Tuning a nanobody against the flagellar protein FlbD

A phenylalanine in a loop near the N-terminus is the landmark of this site on the bacterial flagellar protein FlbD. An asparagine, a histidine and a lysine follow it, and a strand bearing lysines and hydrophobic side chains lies nearby. The binder is a 126-residue nanobody (VHH). Every structure and every effect on binding described here comes from computation rather than a laboratory test.

Target sequence: MIKLTGFNHKPFFINNELIEKIESTPDTVVTLTSGKKFVVIESPEEIISRIVDFKRKYTLENPEVIK

Starting nanobody: QVQLQESGGGLVQAGGSLRLSCAASGGTFSISDMAWFRQAPGKAREFAAGIDLIDGTIDYEDSVKGRFTISRDNAKNTMYLQMNSLKPEDTAVYYCAALVSYYDPRRGAPVEEAYWGKGTQVTVSS

Residues are numbered sequentially along each chain, without an antibody numbering scheme. At the start, the nanobody gathers CDR1, CDR3 and framework side chains around the target's Phe7, meets target His9 and Lys10 with CDR2, and runs part of CDR3 along the target strand from Gly35 to Val39. Each step mutates the incumbent, the best design so far, and is compared with it.

Step 1. When introduced into this binder, M34H is predicted to impair binding severely. Met34, in CDR1, only grazes the target's Phe7 and Asn8, and the histidine variant has no reliable placement on the target. This position usually points into a nanobody's core, so a polar ring may disturb the support beneath the loop. Met34 stays.

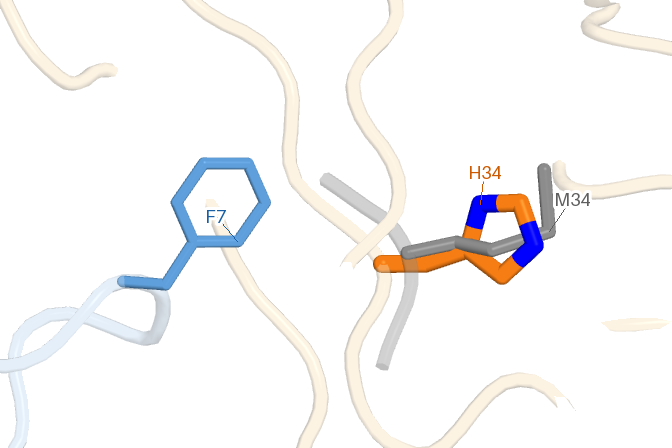
Close-up of M34H beside target Phe7, with the old side chain in gray, the new one in orange and target residues in blue. These views use one predicted model apiece and draw its polar contacts as dashes; the text goes by what most predictions agree on, which may be fewer bonds.

Step 2. The D33W variant is expected to gain affinity for the target. Asp33, in CDR1, packs on target Phe7 and Asn8, hydrogen-bonds to Asn8 and forms a salt bridge with Lys10. Tryptophan keeps only the packing, but its broad ring probably covers the target loop better. The surroundings shift too: the binder's Asp55 pairs with Lys10, Leu99 reaches Asn8 and Glu112 packs on Val39, while Ala35 leaves Phe7 and both Phe47 and Ile51 leave Asn8. This variant becomes the incumbent.

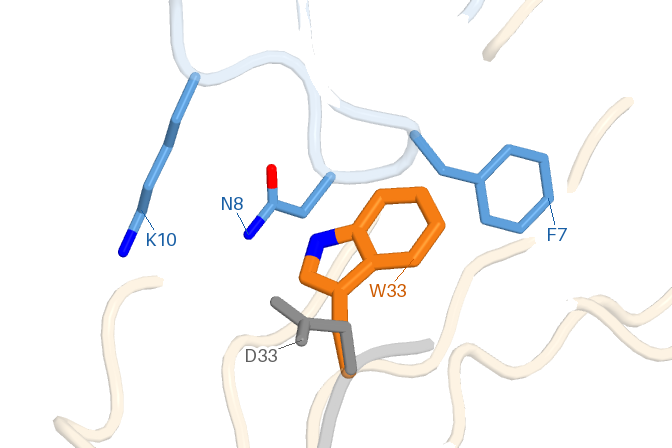
Close-up of D33W with target Phe7, Asn8 and Lys10.

Step 3. Next to the incumbent, the L99W variant is predicted to bind far worse. Leu99, in CDR3, nestles against target Phe7, Asn8 and Val39, whereas tryptophan leaves the complex without a dependable arrangement. The space between the target's loop and strand is probably too tight for a large, rigid ring. Leu99 is retained.

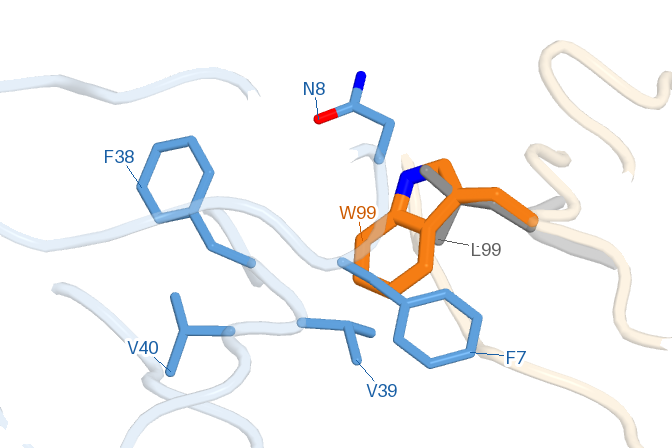
Close-up of L99W, laid onto the earlier design's pose, with target Phe7, Asn8, Phe38, Val39 and Val40.

Step 4. All told, the V111M variant binds more weakly in the model. Val111, in CDR3, rests against the target's Lys37, and with methionine the binding geometry becomes uncertain. Valine's branched side chain favors an extended backbone, which may help its neighbors pair with the target strand. The mutation is dropped.

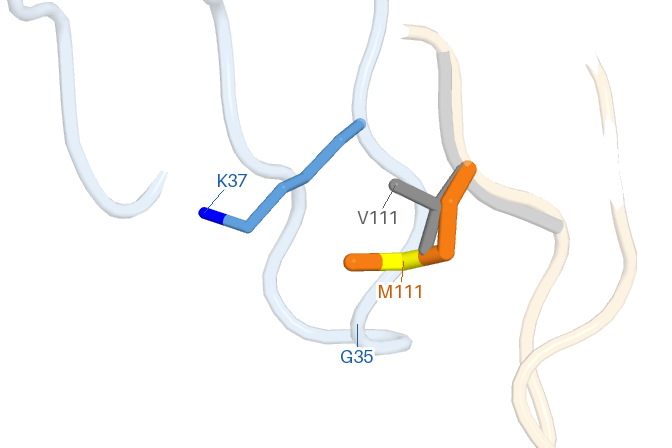
Close-up of V111M with target Gly35 and Lys37.

Step 5. When introduced into this binder, D59E improves predicted binding. Asp59, in CDR2, hydrogen-bonds to target His9 in the starting design but has no stable contact in the incumbent. Glutamate both hydrogen-bonds to His9 and packs against it. Its extra methylene plausibly supplies the reach needed now that Trp33 is in place. Glu59 is carried forward.

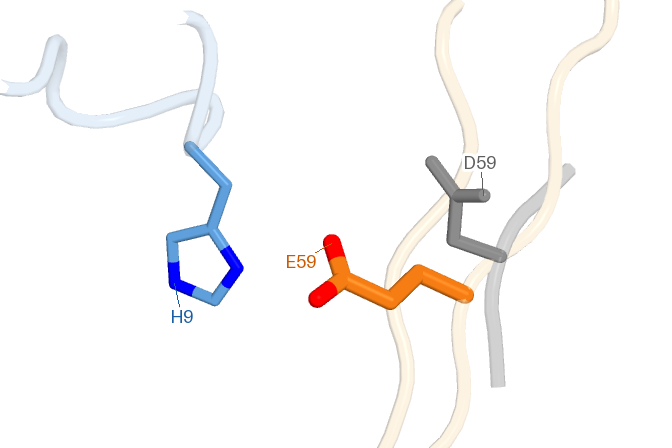
Close-up of D59E with target His9.

Step 6. The variant combining V100S, P110E and E112Q, all in CDR3, is expected to gain affinity. Position 100 has no lasting target contact before or after. Glu110 keeps the proline's main-chain hydrogen bond with target Lys37 but loses its packing on Lys36. Gln112, like the glutamate, bonds to the backbones of target Lys37 and Val39 and packs on Phe38, though it no longer packs on Val39. No new contact explains the gain, and no single mutation can take the credit. All three enter the incumbent.

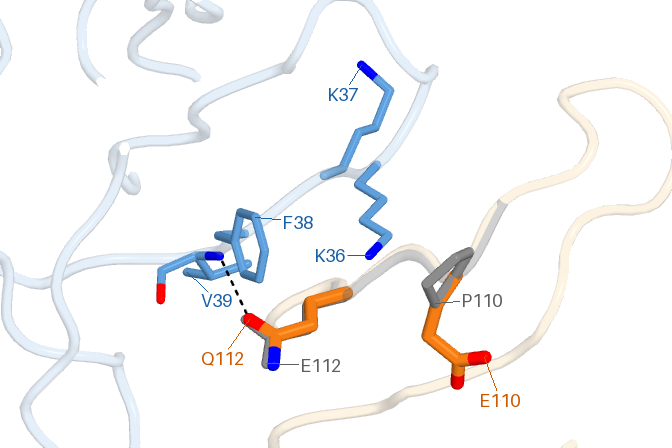
Close-up of E112Q and P110E with target Lys36, Lys37, Phe38 and Val39.

Step 7. Next to the incumbent, the variant with W33D, E59D and E110P is predicted to bind far worse. These reversions restore several original contacts: Asp33 bonds to target Asn8 and Lys10, Asp59 bonds to His9, and Pro110 packs on Lys36. Elsewhere, the binder's Ala35, Phe37 and Phe47 gain packing, while Leu99 loses Asn8 and Trp116 loses Phe7. Recovered polar bonds evidently do not make up for what is removed, though the loss cannot be divided among the mutations. The incumbent stands.

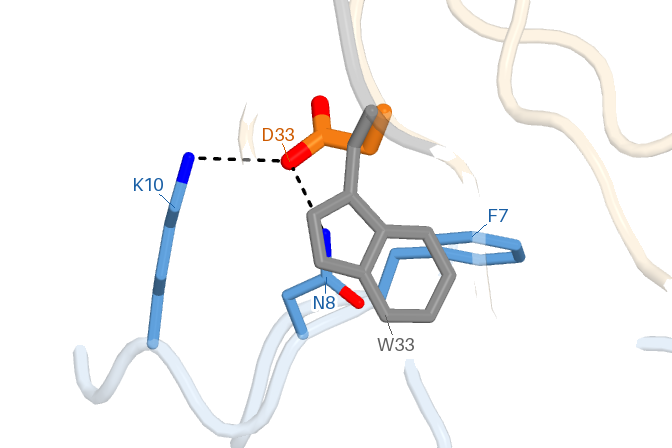
Close-up of W33D with target Phe7, Asn8 and Lys10.

Step 8. All told, the variant with W33T, L99Y and E113L is computed to bind much more weakly. In the incumbent, Trp33 and Leu99 both cover target Phe7 and Asn8, Leu99 also meets Val39, and Glu113 of CDR3 only brushes Val39. The variant settles into no trustworthy position. Shrinking residue 33 while crowding a ring into 99 could spoil the fit around Phe7, but neither effect is isolated. None of the mutations is kept.

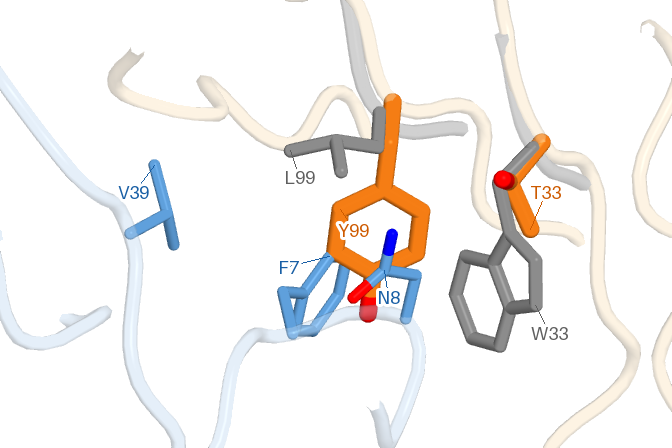
Close-up of L99Y and W33T, laid onto the earlier design's pose, with target Phe7, Asn8 and Val39.

Step 9. When introduced into this binder, Q112L sharply impairs predicted binding. Gln112 pairs main chain to main chain with target Lys37, packs on Phe38 and hydrogen-bonds to the backbone of Val39. With leucine, the model cannot place the nanobody with any assurance. Glutamine and the original glutamate both have a polar tip that can satisfy a strand's edge, and leucine's lack of one is a likely cause. Gln112 stays.

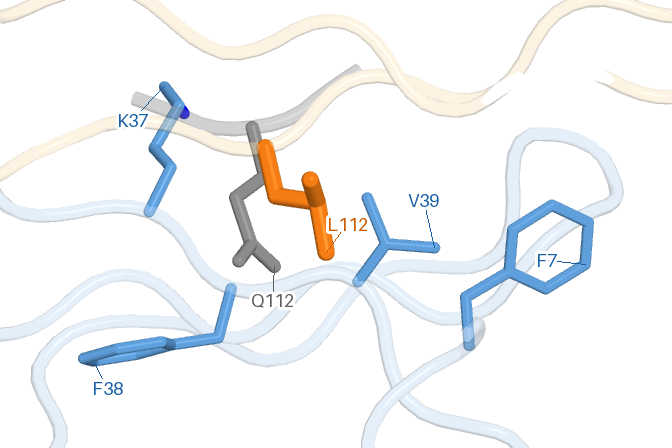
Close-up of Q112L, laid onto the earlier design's pose, with target Phe7, Lys37, Phe38 and Val39.

Step 10. The L99M variant is expected to keep roughly the affinity of the incumbent. Methionine preserves leucine's packing on target Phe7 and Asn8 but lets go of Val39, while the binder's Arg107 gains packing on target Gly35. A flexible hydrophobic chain of similar size apparently fits where tryptophan does not. With no clear advantage to the change, Leu99 remains.

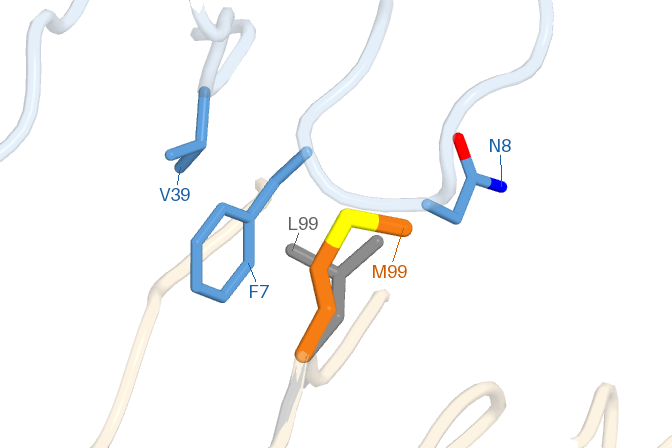
Close-up of L99M with target Phe7, Asn8 and Val39.

Step 11. Next to the incumbent, the variant with A97R, L99Y and Q112V binds far worse in the prediction. Ala97, at the base of CDR3, packs on target Phe7 along with Leu99, while Gln112 holds the target strand. No credible complex emerges for the variant. Any of the changes could be responsible: arginine brings bulk and charge beside Phe7, tyrosine adds a rigid ring, and valine removes a polar tip. All are discarded.

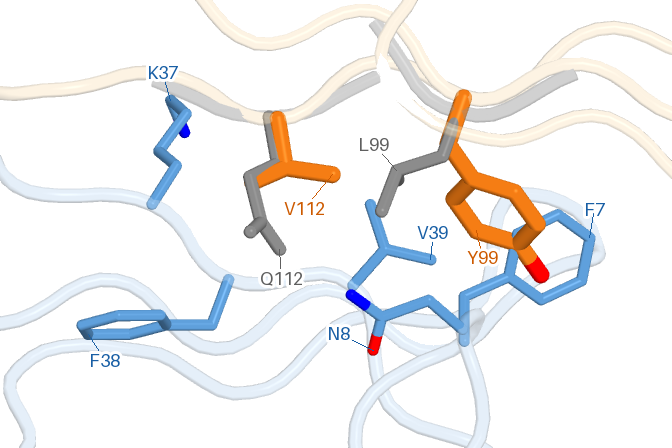
Close-up of L99Y and Q112V, laid onto the earlier design's pose, with target Phe7, Asn8, Lys37, Phe38 and Val39.

Step 12. All told, the variant with W33D, E110P and E113Q is modelled as binding much more weakly. Asp33 keeps the packing on target Phe7 and Asn8 and adds a hydrogen bond to Asn8, Pro110 regains Lys36, and residue 113 still only skims Val39. The binder's Phe47, Thr57 and Arg107 gain packing, but Glu59 loses its bond to target His9, Leu99 leaves Asn8 and Ala114 leaves Asp27. Removing Trp33 is a reasonable suspect given step 2, although the other mutations may contribute. The incumbent is unchanged.

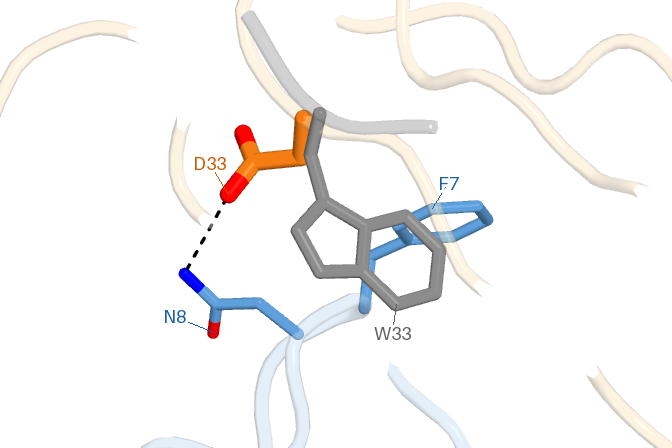
Close-up of W33D with target Phe7 and Asn8.

Step 13. When introduced into this binder, I31L has essentially no effect on predicted binding. Neither isoleucine nor leucine at this CDR1 position makes a persistent contact with the target, so exchanging one isomer for the other presumably leaves the interface alone. Ile31 stays.

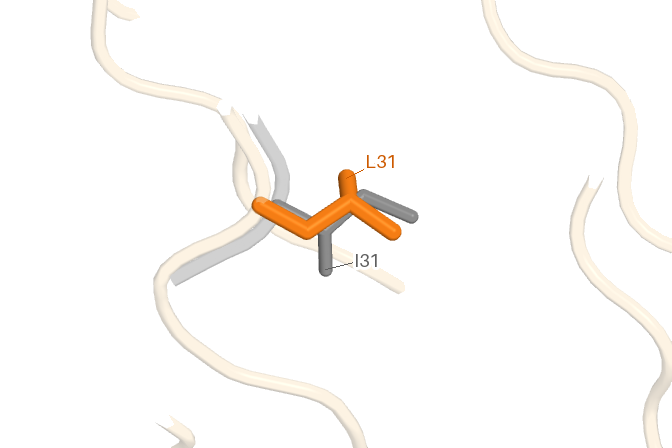
Close-up of I31L, with no target residue near enough to be drawn.

Step 14. The E59D variant is expected to lose affinity. Glu59 hydrogen-bonds to target His9, whereas aspartate holds no steady contact here. Since the charge is the same, this mirror of step 5 points to side-chain length: aspartate reaches His9 in designs with Asp33, but seems to fall short alongside Trp33. Glu59 is retained.

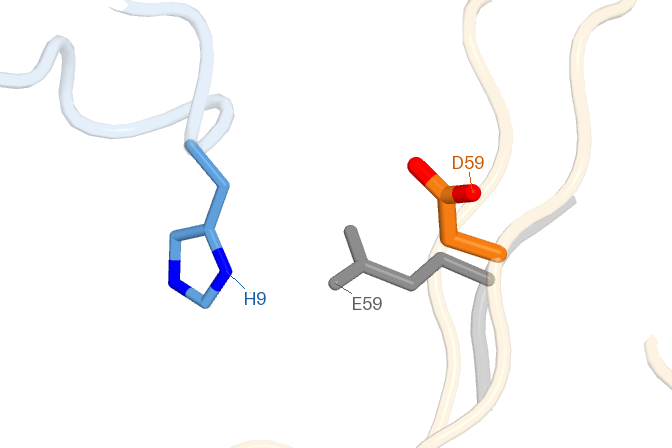
Close-up of E59D with target His9.

Step 15. Next to the incumbent, the D52Y variant is predicted to bind worse. Asp52, in CDR2, forms a salt bridge with target Lys10. Tyrosine replaces it with packing on Asn8 and Lys10 and a hydrogen bond to the Asn8 backbone. These new contacts appear to be worth less than the charge pair they displace, and Asp52 stays.

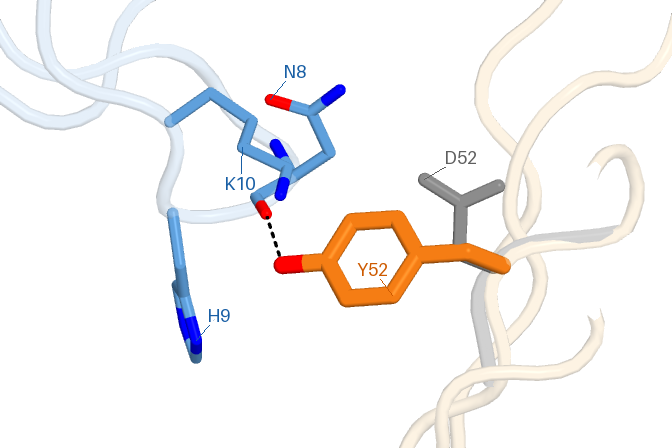
Close-up of D52Y with target Asn8, His9 and Lys10.

Step 16. All told, the S32I variant binds more strongly in the model. Ser32, in CDR1, has no regular contact with the target, and isoleucine makes only glancing contact with target Asn8. Meanwhile, the binder's Trp116 loses its packing on target Asp27. These contacts do not explain the gain, though a branched side chain might steady the loop next to Trp33. The variant becomes the incumbent.

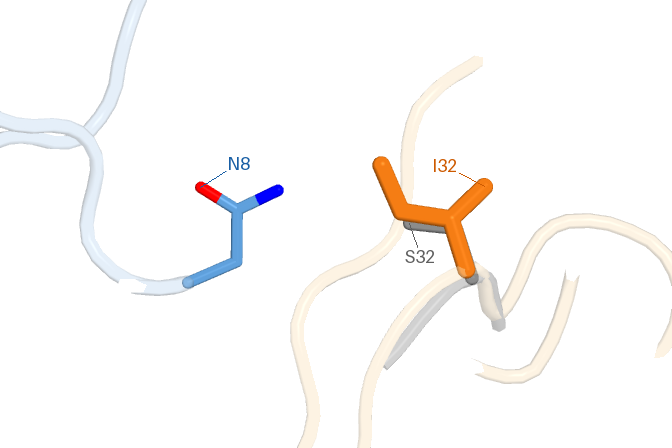
Close-up of S32I with target Asn8.

Step 17. When introduced into this binder, D52N is predicted to impair binding. Asparagine has nearly the shape of aspartate but no charge, and the salt bridge to target Lys10 disappears with nothing lasting in its place. Together with the tyrosine result, this suggests that negative charge is what position 52 contributes. Asp52 is kept.

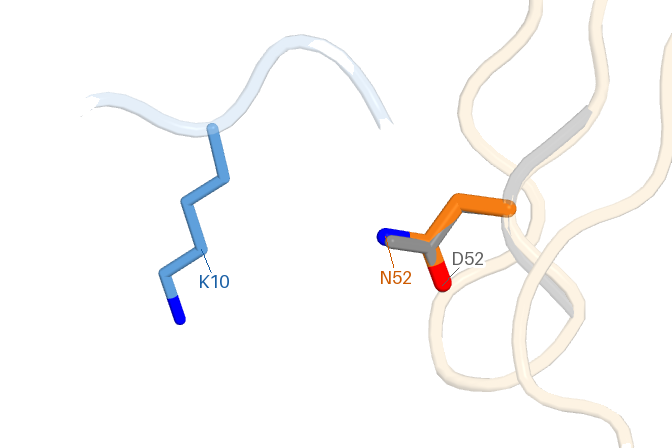
Close-up of D52N with target Lys10.

Step 18. The L99M variant, now made alongside Ile32, is expected to keep about the affinity of the incumbent. Methionine again packs on target Phe7 and Asn8 and gives up leucine's contact with Val39, which suggests that this contact is dispensable when the loop stays covered. Leu99 remains.

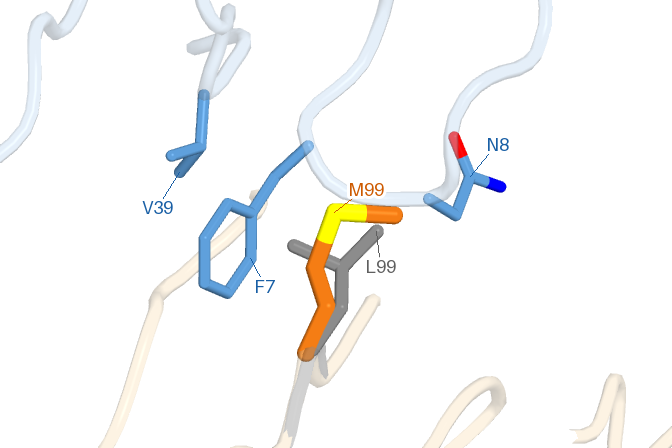
Close-up of L99M with target Phe7, Asn8 and Val39.

The best design overall is the incumbent from step 16, carrying S32I, D33W, D59E, V100S, P110E and E112Q. It is predicted to bind far better than the starting nanobody, and its interface is modelled with confidence.

Final nanobody: QVQLQESGGGLVQAGGSLRLSCAASGGTFSIIWMAWFRQAPGKAREFAAGIDLIDGTIEYEDSVKGRFTISRDNAKNTMYLQMNSLKPEDTAVYYCAALSSYYDPRRGAEVQEAYWGKGTQVTVSS

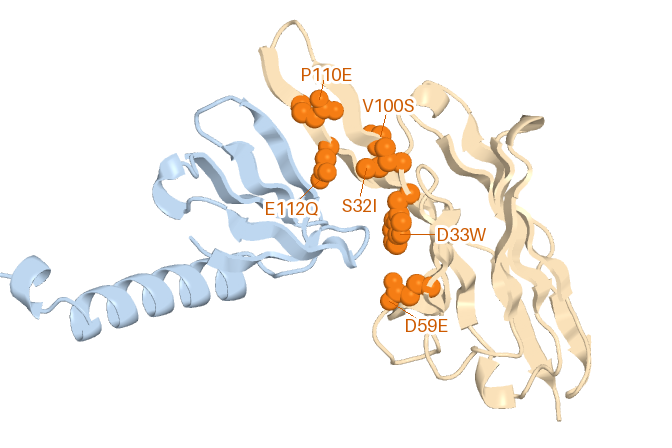
The whole final complex, with the target in pale blue, the binder in pale orange and the side chains that differ from the start as orange spheres.

For this target, the predictions favor a close-fitting hydrophobic enclosure around Phe7, built from the binder's Trp33, Phe37, Ala97, Leu99, Ala114 and Trp116. A broad aromatic side chain suits position 33, whereas 99 does best with leucine or methionine. Beside the loop, they favor acidic side chains from CDR2: glutamate at 59, long enough to reach target His9, and aspartate at 52 to pair with target Lys10. Along the target strand, binder residues 110 and 112 pair with the backbone of Lys37, and the preferred side chains are a compact valine at 111 and a polar glutamine at 112 that bonds to the Val39 backbone. Isoleucine at binder position 32 is also favored, for reasons the contacts leave open.

In the binder, the predictions argue against large rings at 99, hydrophobic replacements at 112, methionine at 111, histidine in place of Met34, shortening Glu59 and removing the charge at 52.